User: An arginine in a loop of this bacterial DUF433 domain-containing protein meets both chains of an antibody Fv. How does the binder sit around it?

Target: MSRLERIVIDPEVVHGRPRVRGTRMRVTDVLSLLAAGAAESEILQNYPYLTADDIKACLEYAAAQADHAVLIAS

Starting Fv: VH: QVQLVQSGAEVKKPGASVKVSCKASGYNFLRYFTQWVRQAPGQGLEWMGEILPQVGSTEYTENFKDRVTMTRDTSTSTVYMELSSLRSEDTAVYYCARANFYGSTEKGEAVWGQGTLVTVSS VL: DIQMTQSPSSLSASVGDRVTITCGASENIYDYLNWYQQKPGKAPKLLIYGADNLEDGVPSRFSGSGSGTDFTLTISSLQPEDFATYYCQNSYSTVLTFGQGTKVEIK

In silico complex, binder last:
Amino acid sequence: MSRLERIVIDPEVVHGRPRVRGTRMRVTDVLSLLAAGAAESEILQNYPYLTADDIKACLEYAAAQADHAVLIAS
Amino acid sequence: QVQLVQSGAEVKKPGASVKVSCKASGYNFLRYFTQWVRQAPGQGLEWMGEILPQVGSTEYTENFKDRVTMTRDTSTSTVYMELSSLRSEDTAVYYCARANFYGSTEKGEAVWGQGTLVTVSS
Amino acid sequence: DIQMTQSPSSLSASVGDRVTITCGASENIYDYLNWYQQKPGKAPKLLIYGADNLEDGVPSRFSGSGSGTDFTLTISSLQPEDFATYYCQNSYSTVLTFGQGTKVEIK
């Protein structure tokens, strides 16, 4: 499974927030932990239902969103 | 021992607010979502929303988003659910729960609080 | 929200009977489906998670099956302590909707 396939948005929710597939963890939850200074190993220890690929998928999703917005604005 | 202990029963008038507490013990409550489910007398279960205590982030159902606020106090391992603008149909038992997640490598029991009866009457 | 529809809404059965309860989802929830048992005055108790995984401490007479939109809870030989209300719950989507419940009563 590619890393971006690990990120899902609920089609029944308008403006749904992206989540790690099979968990309740939103991309923003993972990013908030990283921004607060948590190491990847600490996140995996505290949230054992996440994998390293899930964290990387959150980062890849965020990078794609940021790059897409810049390209549109220019 | 994993345990969720809720605050006691409440009687409220229409238009008031209620704040129910849910104290976690026996586990690191920061790393698990705490969910709120209510059950009106003789009725089924209704999921209201959830909070991730470490981040403080919440998700509420459309039915409750304008009236519910979930918060936490990390120092006391306690989650709160506040429901405002109470109506008679808000009379229910309110449960907090730590749900078991599909696909988790950590075996966690689904753990429910004992429930808090909130009665809304004039 | 994903609608969860249980069938039947109630049933009567005898000790020893095989009981089958179904749960339909309004859209694909893969295998993200929980089953709960609830007795009057008590909090719900998780029986099955991920459609077919038995929660620890739950008797082996309980089993779950299904995927996608159609799910089944089976009690192979009903016991006196199994008279209760059973709920399915969608565990896939943002809103973790429950079915309306199935009351299992003594015949």
């Amino acid at each position: 499974m590619s890393r971006l396939e690990r990120i899902v948005i609920d089609p029944e929710v308008v403006h749904g927030r992206p989540r790690v597939r099979g968990t309740r963890m939103r991309v923003t939850d993972v990013l908030s932990l990283l921004a607060a200074g948590a190491a990847e190993s600490e996140i995996l220890q505290n949230y054992p239902y996440l994998t390293a690929d899930d964290i990387k998928a959150c980062l890849e999703y965020a990078a794609a969103q940021a790059d897409h917005a810049v390209l549109i604005a220019s | 021992q994993v345990q969720l202990v809720q605050s006691g029963a409440e009687v409220k008038k229409p238009g008031a607010s209620v704040k129910v507490s849910c104290k976690a013990s026996g586990y690191n409550f920061l790393r698990y979502f705490t969910q709120w489910v209510r059950q009106a007398p003789g009725q089924g279960l209704e999921w209201m929303g959830e909070i991730l205590p470490q981040v403080g982030s919440t998700e509420y159902t459309e039915n409750f988003k304008d009236r519910v606020t979930m918060t936490r106090d990390t120092s006391t391992s306690t989650v709160y659910m506040e429901l405002s603008s109470l109506r008679s149909e808000d009379t229910a038992v309110y449960y907090c729960a730590r749900a078991n997640f599909y696909g988790s490598t950590e075996k966690g029991e689904a753990v429910w609080g004992q429930g808090t009866l909130v009665t809304v009457s004039s | 929200d994903i609608q969860m529809t249980q069938s039947p809404s109630s049933l009567s059965a005898s000790v020893g009977d095989r009981v089958t309860i179904t749960c339909g989802a309004s859209e694909n929830i893969y295998d993200y489906l929980n089953w709960y048992q609830q007795k009057p005055g008590k909090a719900p108790k998780l029986l099955i998670y991920g459609a077919d995984n038995l929660e620890d401490g739950v008797p082996s007479r309980f089993s779950g099956s299904g995927s996608g939109t159609d799910f089944t809870l089976t009690i192979s030989s009903l016991q006196p302590e199994d008279f209760a209300t059973y709920y399915c719950q969608n565990s896939y989507s943002t809103v973790l909707t429950f079915g309306q419940g199935t009351k299992v009563e003594i015949k």

Advisor: All structures and outcomes here are computed, and none is measured. Binder residues carry H: or L: for the heavy or light chain, target residues have no prefix, and numbering is sequential along each chain.

That arginine, Arg24, forms a salt bridge with H:Glu50, lies against H:Phe33 and L:Leu96, and hydrogen-bonds to the CDR-L3 backbone. Nearby, CDR-H2 covers Met25 and Leu33 and makes polar contacts with Arg17, Arg26 and Asp29.

User: What does the first trial, H:L30M + L:Y32K, do?

Advisor: It ranks level with the start, which remains the incumbent, the best design so far. In CDR-H1, methionine only grazes Tyr47, as leucine does. In CDR-L1, lysine gives up the tyrosine's packing against Gly22, suggesting that this contact contributes little.

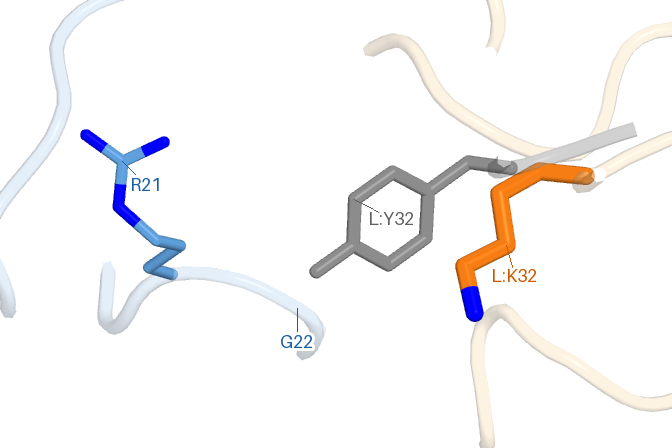
L:Y32K near Arg21 and Gly22, with the old side chain gray, the new one orange and target residues blue. Throughout, dashed lines are the polar contacts of just the one model drawn; a bond that most other predictions lack is treated as absent in the text.

User: And H:T58V + H:Y102V?

Advisor: Computed binding holds steady, and neither mutation is kept. H:Thr58 bonds to Arg17 and Arg26 through its backbone, which valine can do equally well. In CDR-H3, valine loses only the tyrosine's faint touch on Gly22.

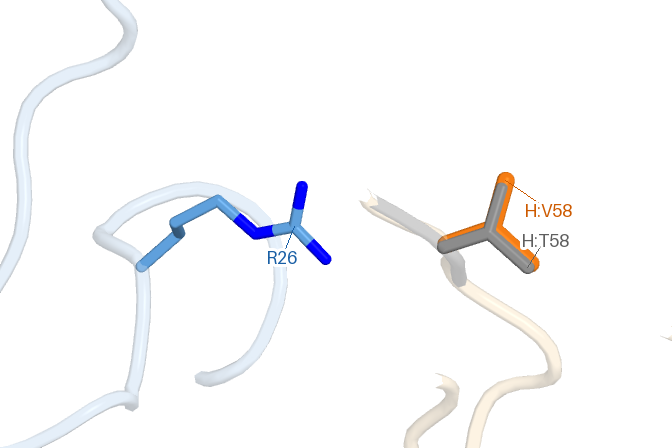
H:T58V beside Arg26.

User: How does H:Q54E + L:T94S fare?

Advisor: It ranks better and becomes the incumbent. In CDR-H2, glutamate retains glutamine's packing on Leu33 and hydrogen bond to Tyr47. In CDR-L3, serine keeps the backbone bonds to Asp10 and Arg24, but here lacks threonine's side-chain bonds to Asp10 and Arg19 and its contact with Val13. A charged acceptor may suit the Tyr47 hydroxyl better, though neither mutation can be credited separately.

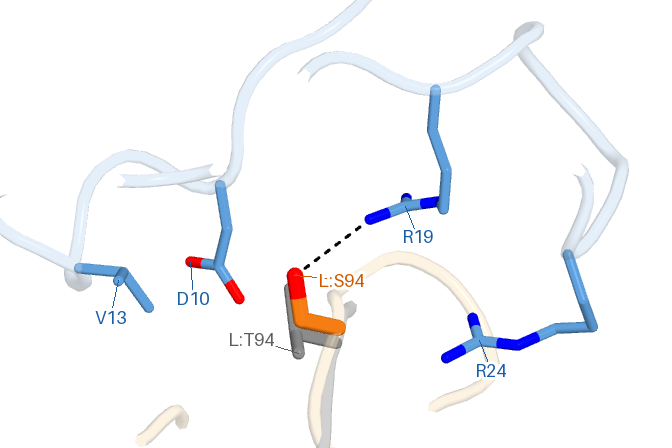
L:T94S among Asp10, Val13, Arg19 and Arg24.

User: What about H:F101Q + H:Y102K in CDR-H3?

Advisor: Computed binding goes up, and both carry forward. Glutamine rests against Tyr49 as phenylalanine does, and its amide adds a hydrogen bond. Lysine brushes Tyr49 where tyrosine brushes Gly22, while H:Glu106 loses contact with Pro48. A polar partner may suit Tyr49, but the paired change leaves the cause open.

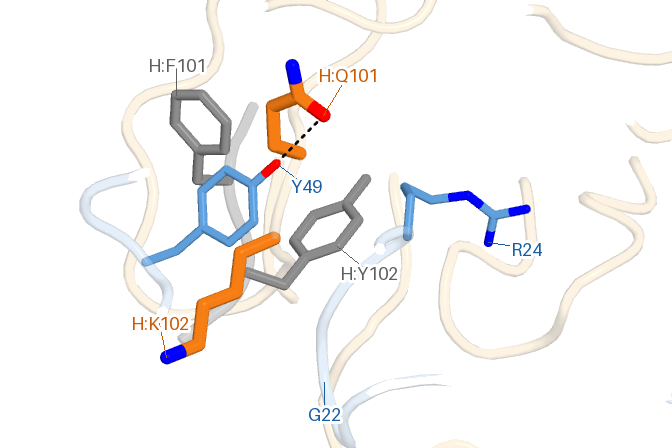
H:F101Q + H:Y102K with Gly22, Arg24 and Tyr49.

User: What happens with H:R31H?

Advisor: It scores above the incumbent and replaces it. This CDR-H1 histidine preserves arginine's packing against Asn46 and Tyr47 and adds a hydrogen bond to Asn46. The gain belongs to this mutation alone, plausibly because a compact ring positions its polar atoms more precisely than a long, flexible side chain.

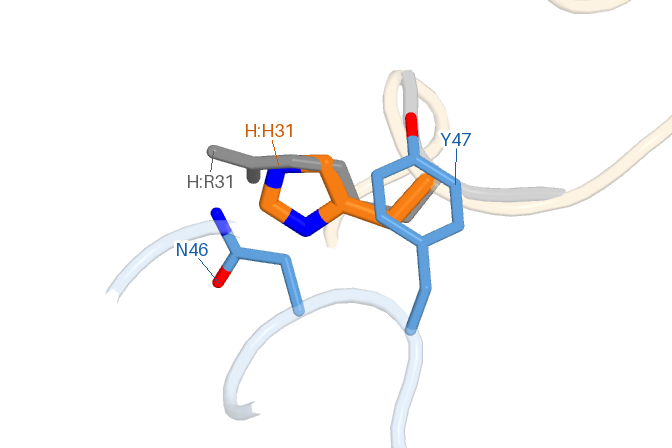
H:R31H beside Asn46 and Tyr47.

User: And H:S104T?

Advisor: The ranking hardly moves, so serine stays. Although this CDR-H3 position touches Tyr49 in the starting design, neither serine nor threonine now holds a lasting contact. The extra methyl apparently has nothing to meet.

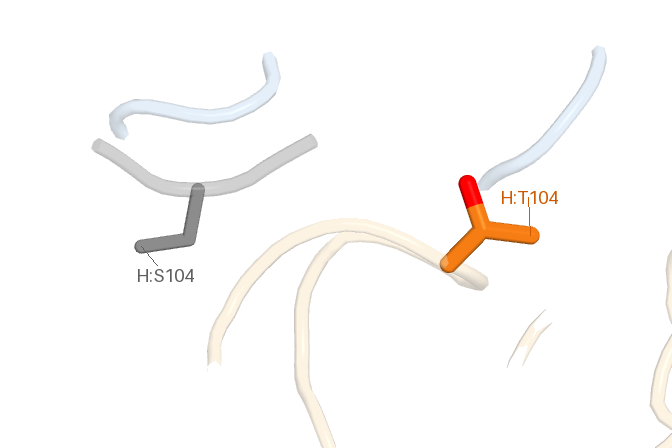
H:S104T, with the old binder laid onto the new pose and no target residue close enough to draw.

User: What does H:F33N do?

Advisor: It ranks worse and is dropped. The CDR-H1 phenylalanine lies against Arg24 and Met25, whereas asparagine scarcely reaches Arg24. H:Val55 also leaves Ser32, and new hydrogen bonds from H:His31 do not make up the difference. A small amide probably cannot replace a broad ring against arginine's flat guanidinium and methionine's nonpolar chain.

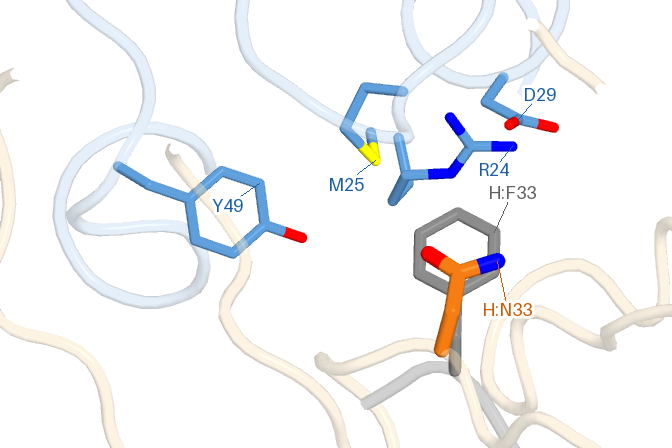
H:F33N with Arg24, Met25, Asp29 and Tyr49.

User: How about H:T58S + H:G103K?

Advisor: This trial scores alongside the incumbent, which stays. Serine retains threonine's backbone bonds to Arg17 and Arg26, again suggesting that the side chain there is secondary. In CDR-H3, lysine finds no stable partner, just as glycine finds none.

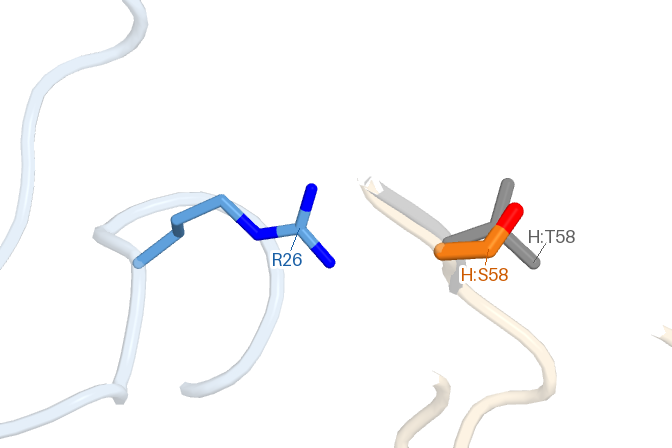
H:T58S beside Arg26.

User: What comes of H:S57W?

Advisor: Computed binding goes down sharply, and the mutation is discarded. The small CDR-H2 serine hydrogen-bonds to Arg26 and Asp29. Tryptophan loses those bonds and merely skims Arg26, Thr28, Asp29 and Ser32 as the binder shifts position. Its bulk probably does not fit this polar spot.

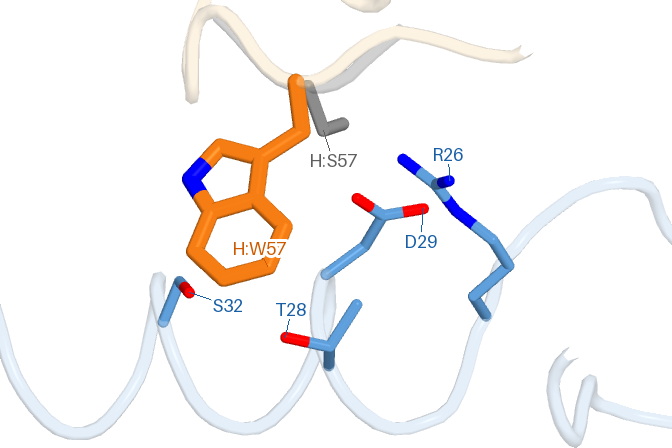
H:S57W with Arg26, Thr28, Asp29 and Ser32.

User: And H:H31D + L:S94I?

Advisor: It scores far below the incumbent and is not kept. In the incumbent, histidine engages Asn46 and Tyr47, while serine bonds to Asp10 and Arg24 by its backbone and now to Asp10 by its hydroxyl too. The variant cannot be placed reliably, so its contacts are unknown. Aspartate may lack the ring's packing surface, or isoleucine may crowd Asp10; either or both could be responsible.

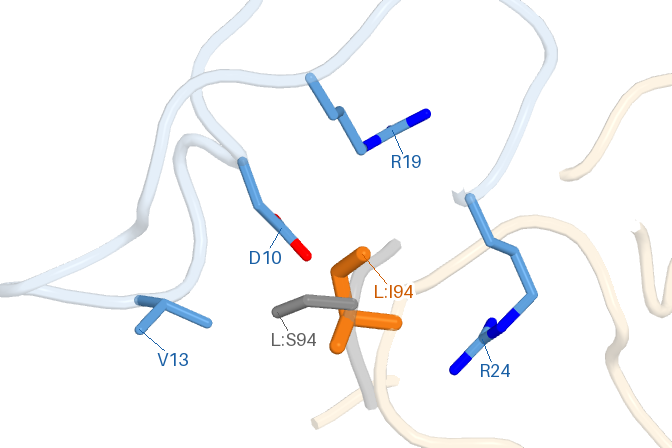
L:S94I with Asp10, Val13, Arg19 and Arg24.

User: What is the effect of H:L52D?

Advisor: It is predicted to impair binding severely, so leucine stays. This CDR-H2 residue nestles against Met25, Asp29 and Tyr47. No trustworthy arrangement emerges for aspartate, but burying a negative charge beside Asp29 while removing nonpolar surface is a likely cost.

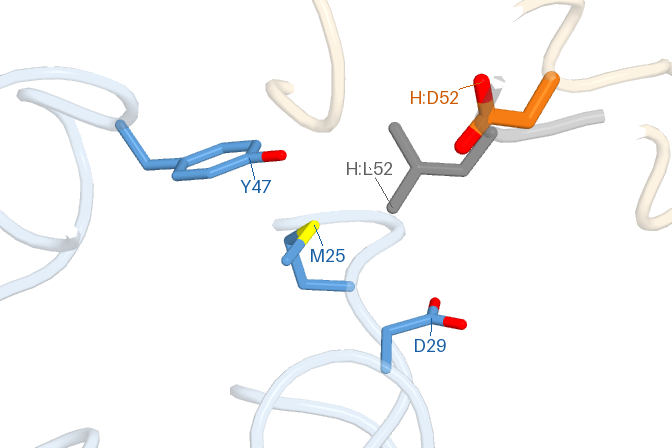
H:L52D with Met25, Asp29 and Tyr47.

User: Where does H:F33S + L:L96F land?

Advisor: It ranks far worse, and both are dropped. Serine loses Met25 and hardly reaches Arg24, while the CDR-L3 phenylalanine lies against Arg24 as leucine does. H:Leu52 also parts from Tyr47, and H:Val55 from Ser32. Losing the heavy-chain ring would fit the H:F33N result, although the light-chain mutation may contribute.

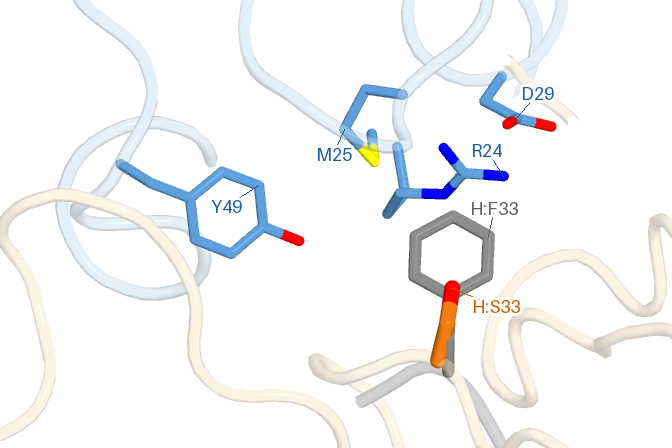
H:F33S with Arg24, Met25, Asp29 and Tyr49.

User: What about H:G103N?

Advisor: Predicted binding is essentially unchanged, and glycine stays. Asparagine reaches the Pro48 backbone with a hydrogen bond that glycine lacks. That bond may only repay the cost of taking the amide away from water.

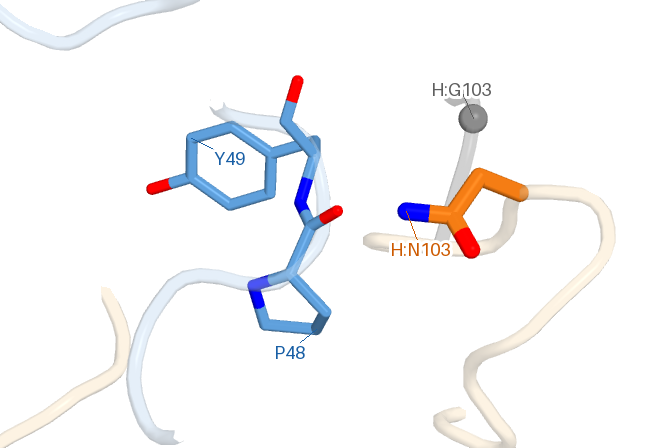
H:G103N near Pro48 and Tyr49.

User: How does H:F33Y compare?

Advisor: It scores below the incumbent and is set aside. Tyrosine keeps the packing on Arg24 and Met25, extends it to Arg26, and hydrogen-bonds to Asp29 and the Arg26 backbone. H:Glu50 and H:Gln101 gain polar contacts too. However, H:Leu52 loses Met25, and H:Thr58 loses its backbone bond to Arg26. Accommodating the hydroxyl seems to cost more than the new bonds return.

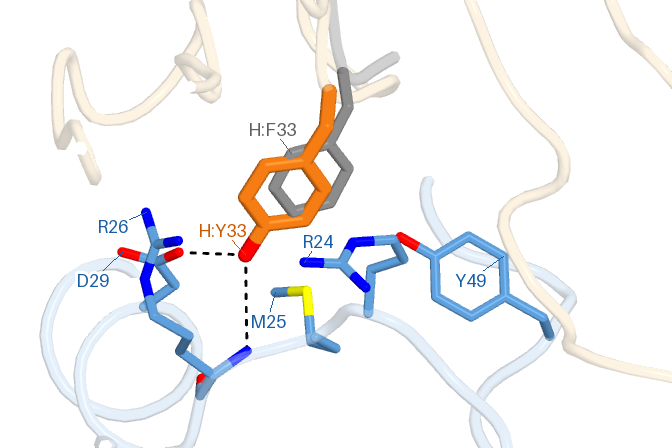
H:F33Y among Arg24, Met25, Arg26, Asp29 and Tyr49.

User: And L:Y92S + L:S93T in CDR-L3?

Advisor: The pair ranks about even, leaving the incumbent in place. The backbone bonds from L:Tyr92 to Arg19 and from L:Ser93 to Arg24 survive the substitutions. Threonine adds contact with Asp10, without evident benefit.

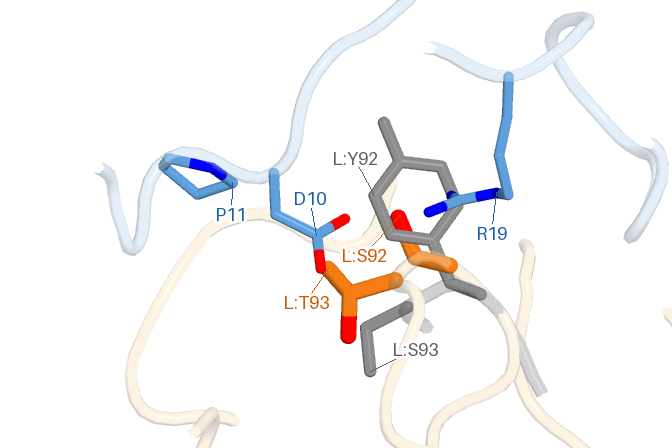
L:Y92S + L:S93T near Asp10, Pro11 and Arg19.

User: What does L:Y92G do?

Advisor: Computed binding stays about the same, and tyrosine is retained. Even glycine preserves the backbone bond to Arg19, so the aromatic side chain appears dispensable.

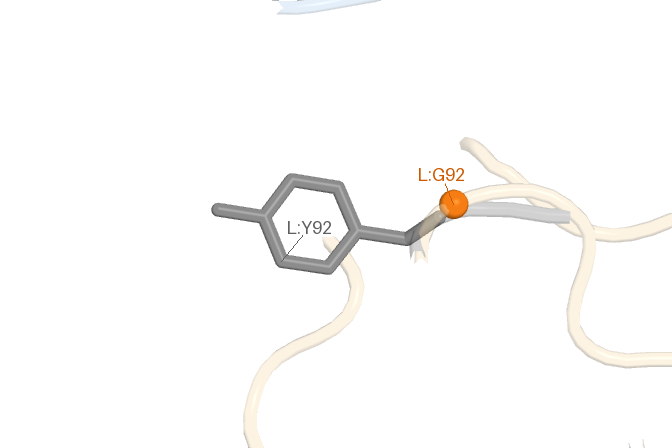
L:Y92G, with no target residue close enough to draw.

User: Which design is best overall?

Advisor: The incumbent carrying H:R31H + H:Q54E + H:F101Q + H:Y102K + L:T94S. It ranks far better than the start, and its interface is predicted with confidence.

Final Fv: VH: QVQLVQSGAEVKKPGASVKVSCKASGYNFLHYFTQWVRQAPGQGLEWMGEILPEVGSTEYTENFKDRVTMTRDTSTSTVYMELSSLRSEDTAVYYCARANQKGSTEKGEAVWGQGTLVTVSS VL: DIQMTQSPSSLSASVGDRVTITCGASENIYDYLNWYQQKPGKAPKLLIYGADNLEDGVPSRFSGSGSGTDFTLTISSLQPEDFATYYCQNSYSSVLTFGQGTKVEIK

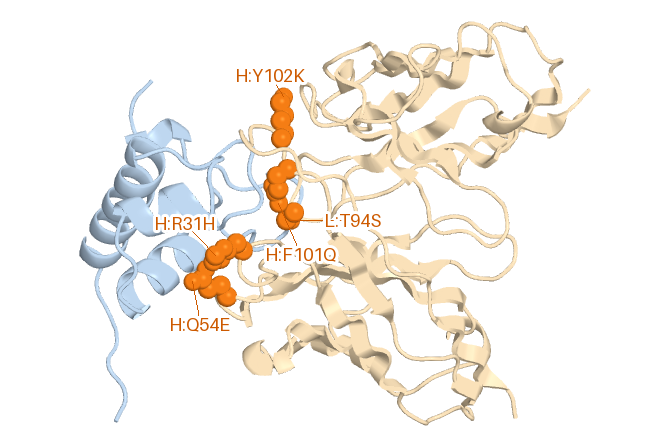
The whole final complex, with the target pale blue, the binder pale orange and side chains that differ from the start as orange spheres.

User: What does this target want from a binder?

Advisor: The predictions favor a nonpolar center with closely fitted polar residues around it. H:Phe33 against Arg24 and Met25 outranks both a small amide and tyrosine. Beside it, the models prefer hydrophobic H:Leu52 and small, hydrogen-bonding H:Ser57. Acidic H:Glu50 pairs with Arg24, and H:Glu59 with Arg17 and Arg26, though no trial tests either.

At the edge, H:His31 against Asn46 and Tyr47 is the only isolated gain. H:Glu54, L:Ser94, H:Gln101 and H:Lys102 are supported only in their pairs, and the final model shows H:Gln101 resting on Tyr49 without the hydrogen bond. H:Thr58, L:Tyr92 and L:Ser93 work through their backbones and tolerate the substitutions tried.

The predictions argue against shrinking or hydroxylating H:Phe33, putting an acid in place of H:Leu52, adding bulk at H:Ser57, and combining H:H31D + L:S94I. An extra hydrogen bond is no guarantee of better predicted binding, especially when it disturbs the neighboring contacts.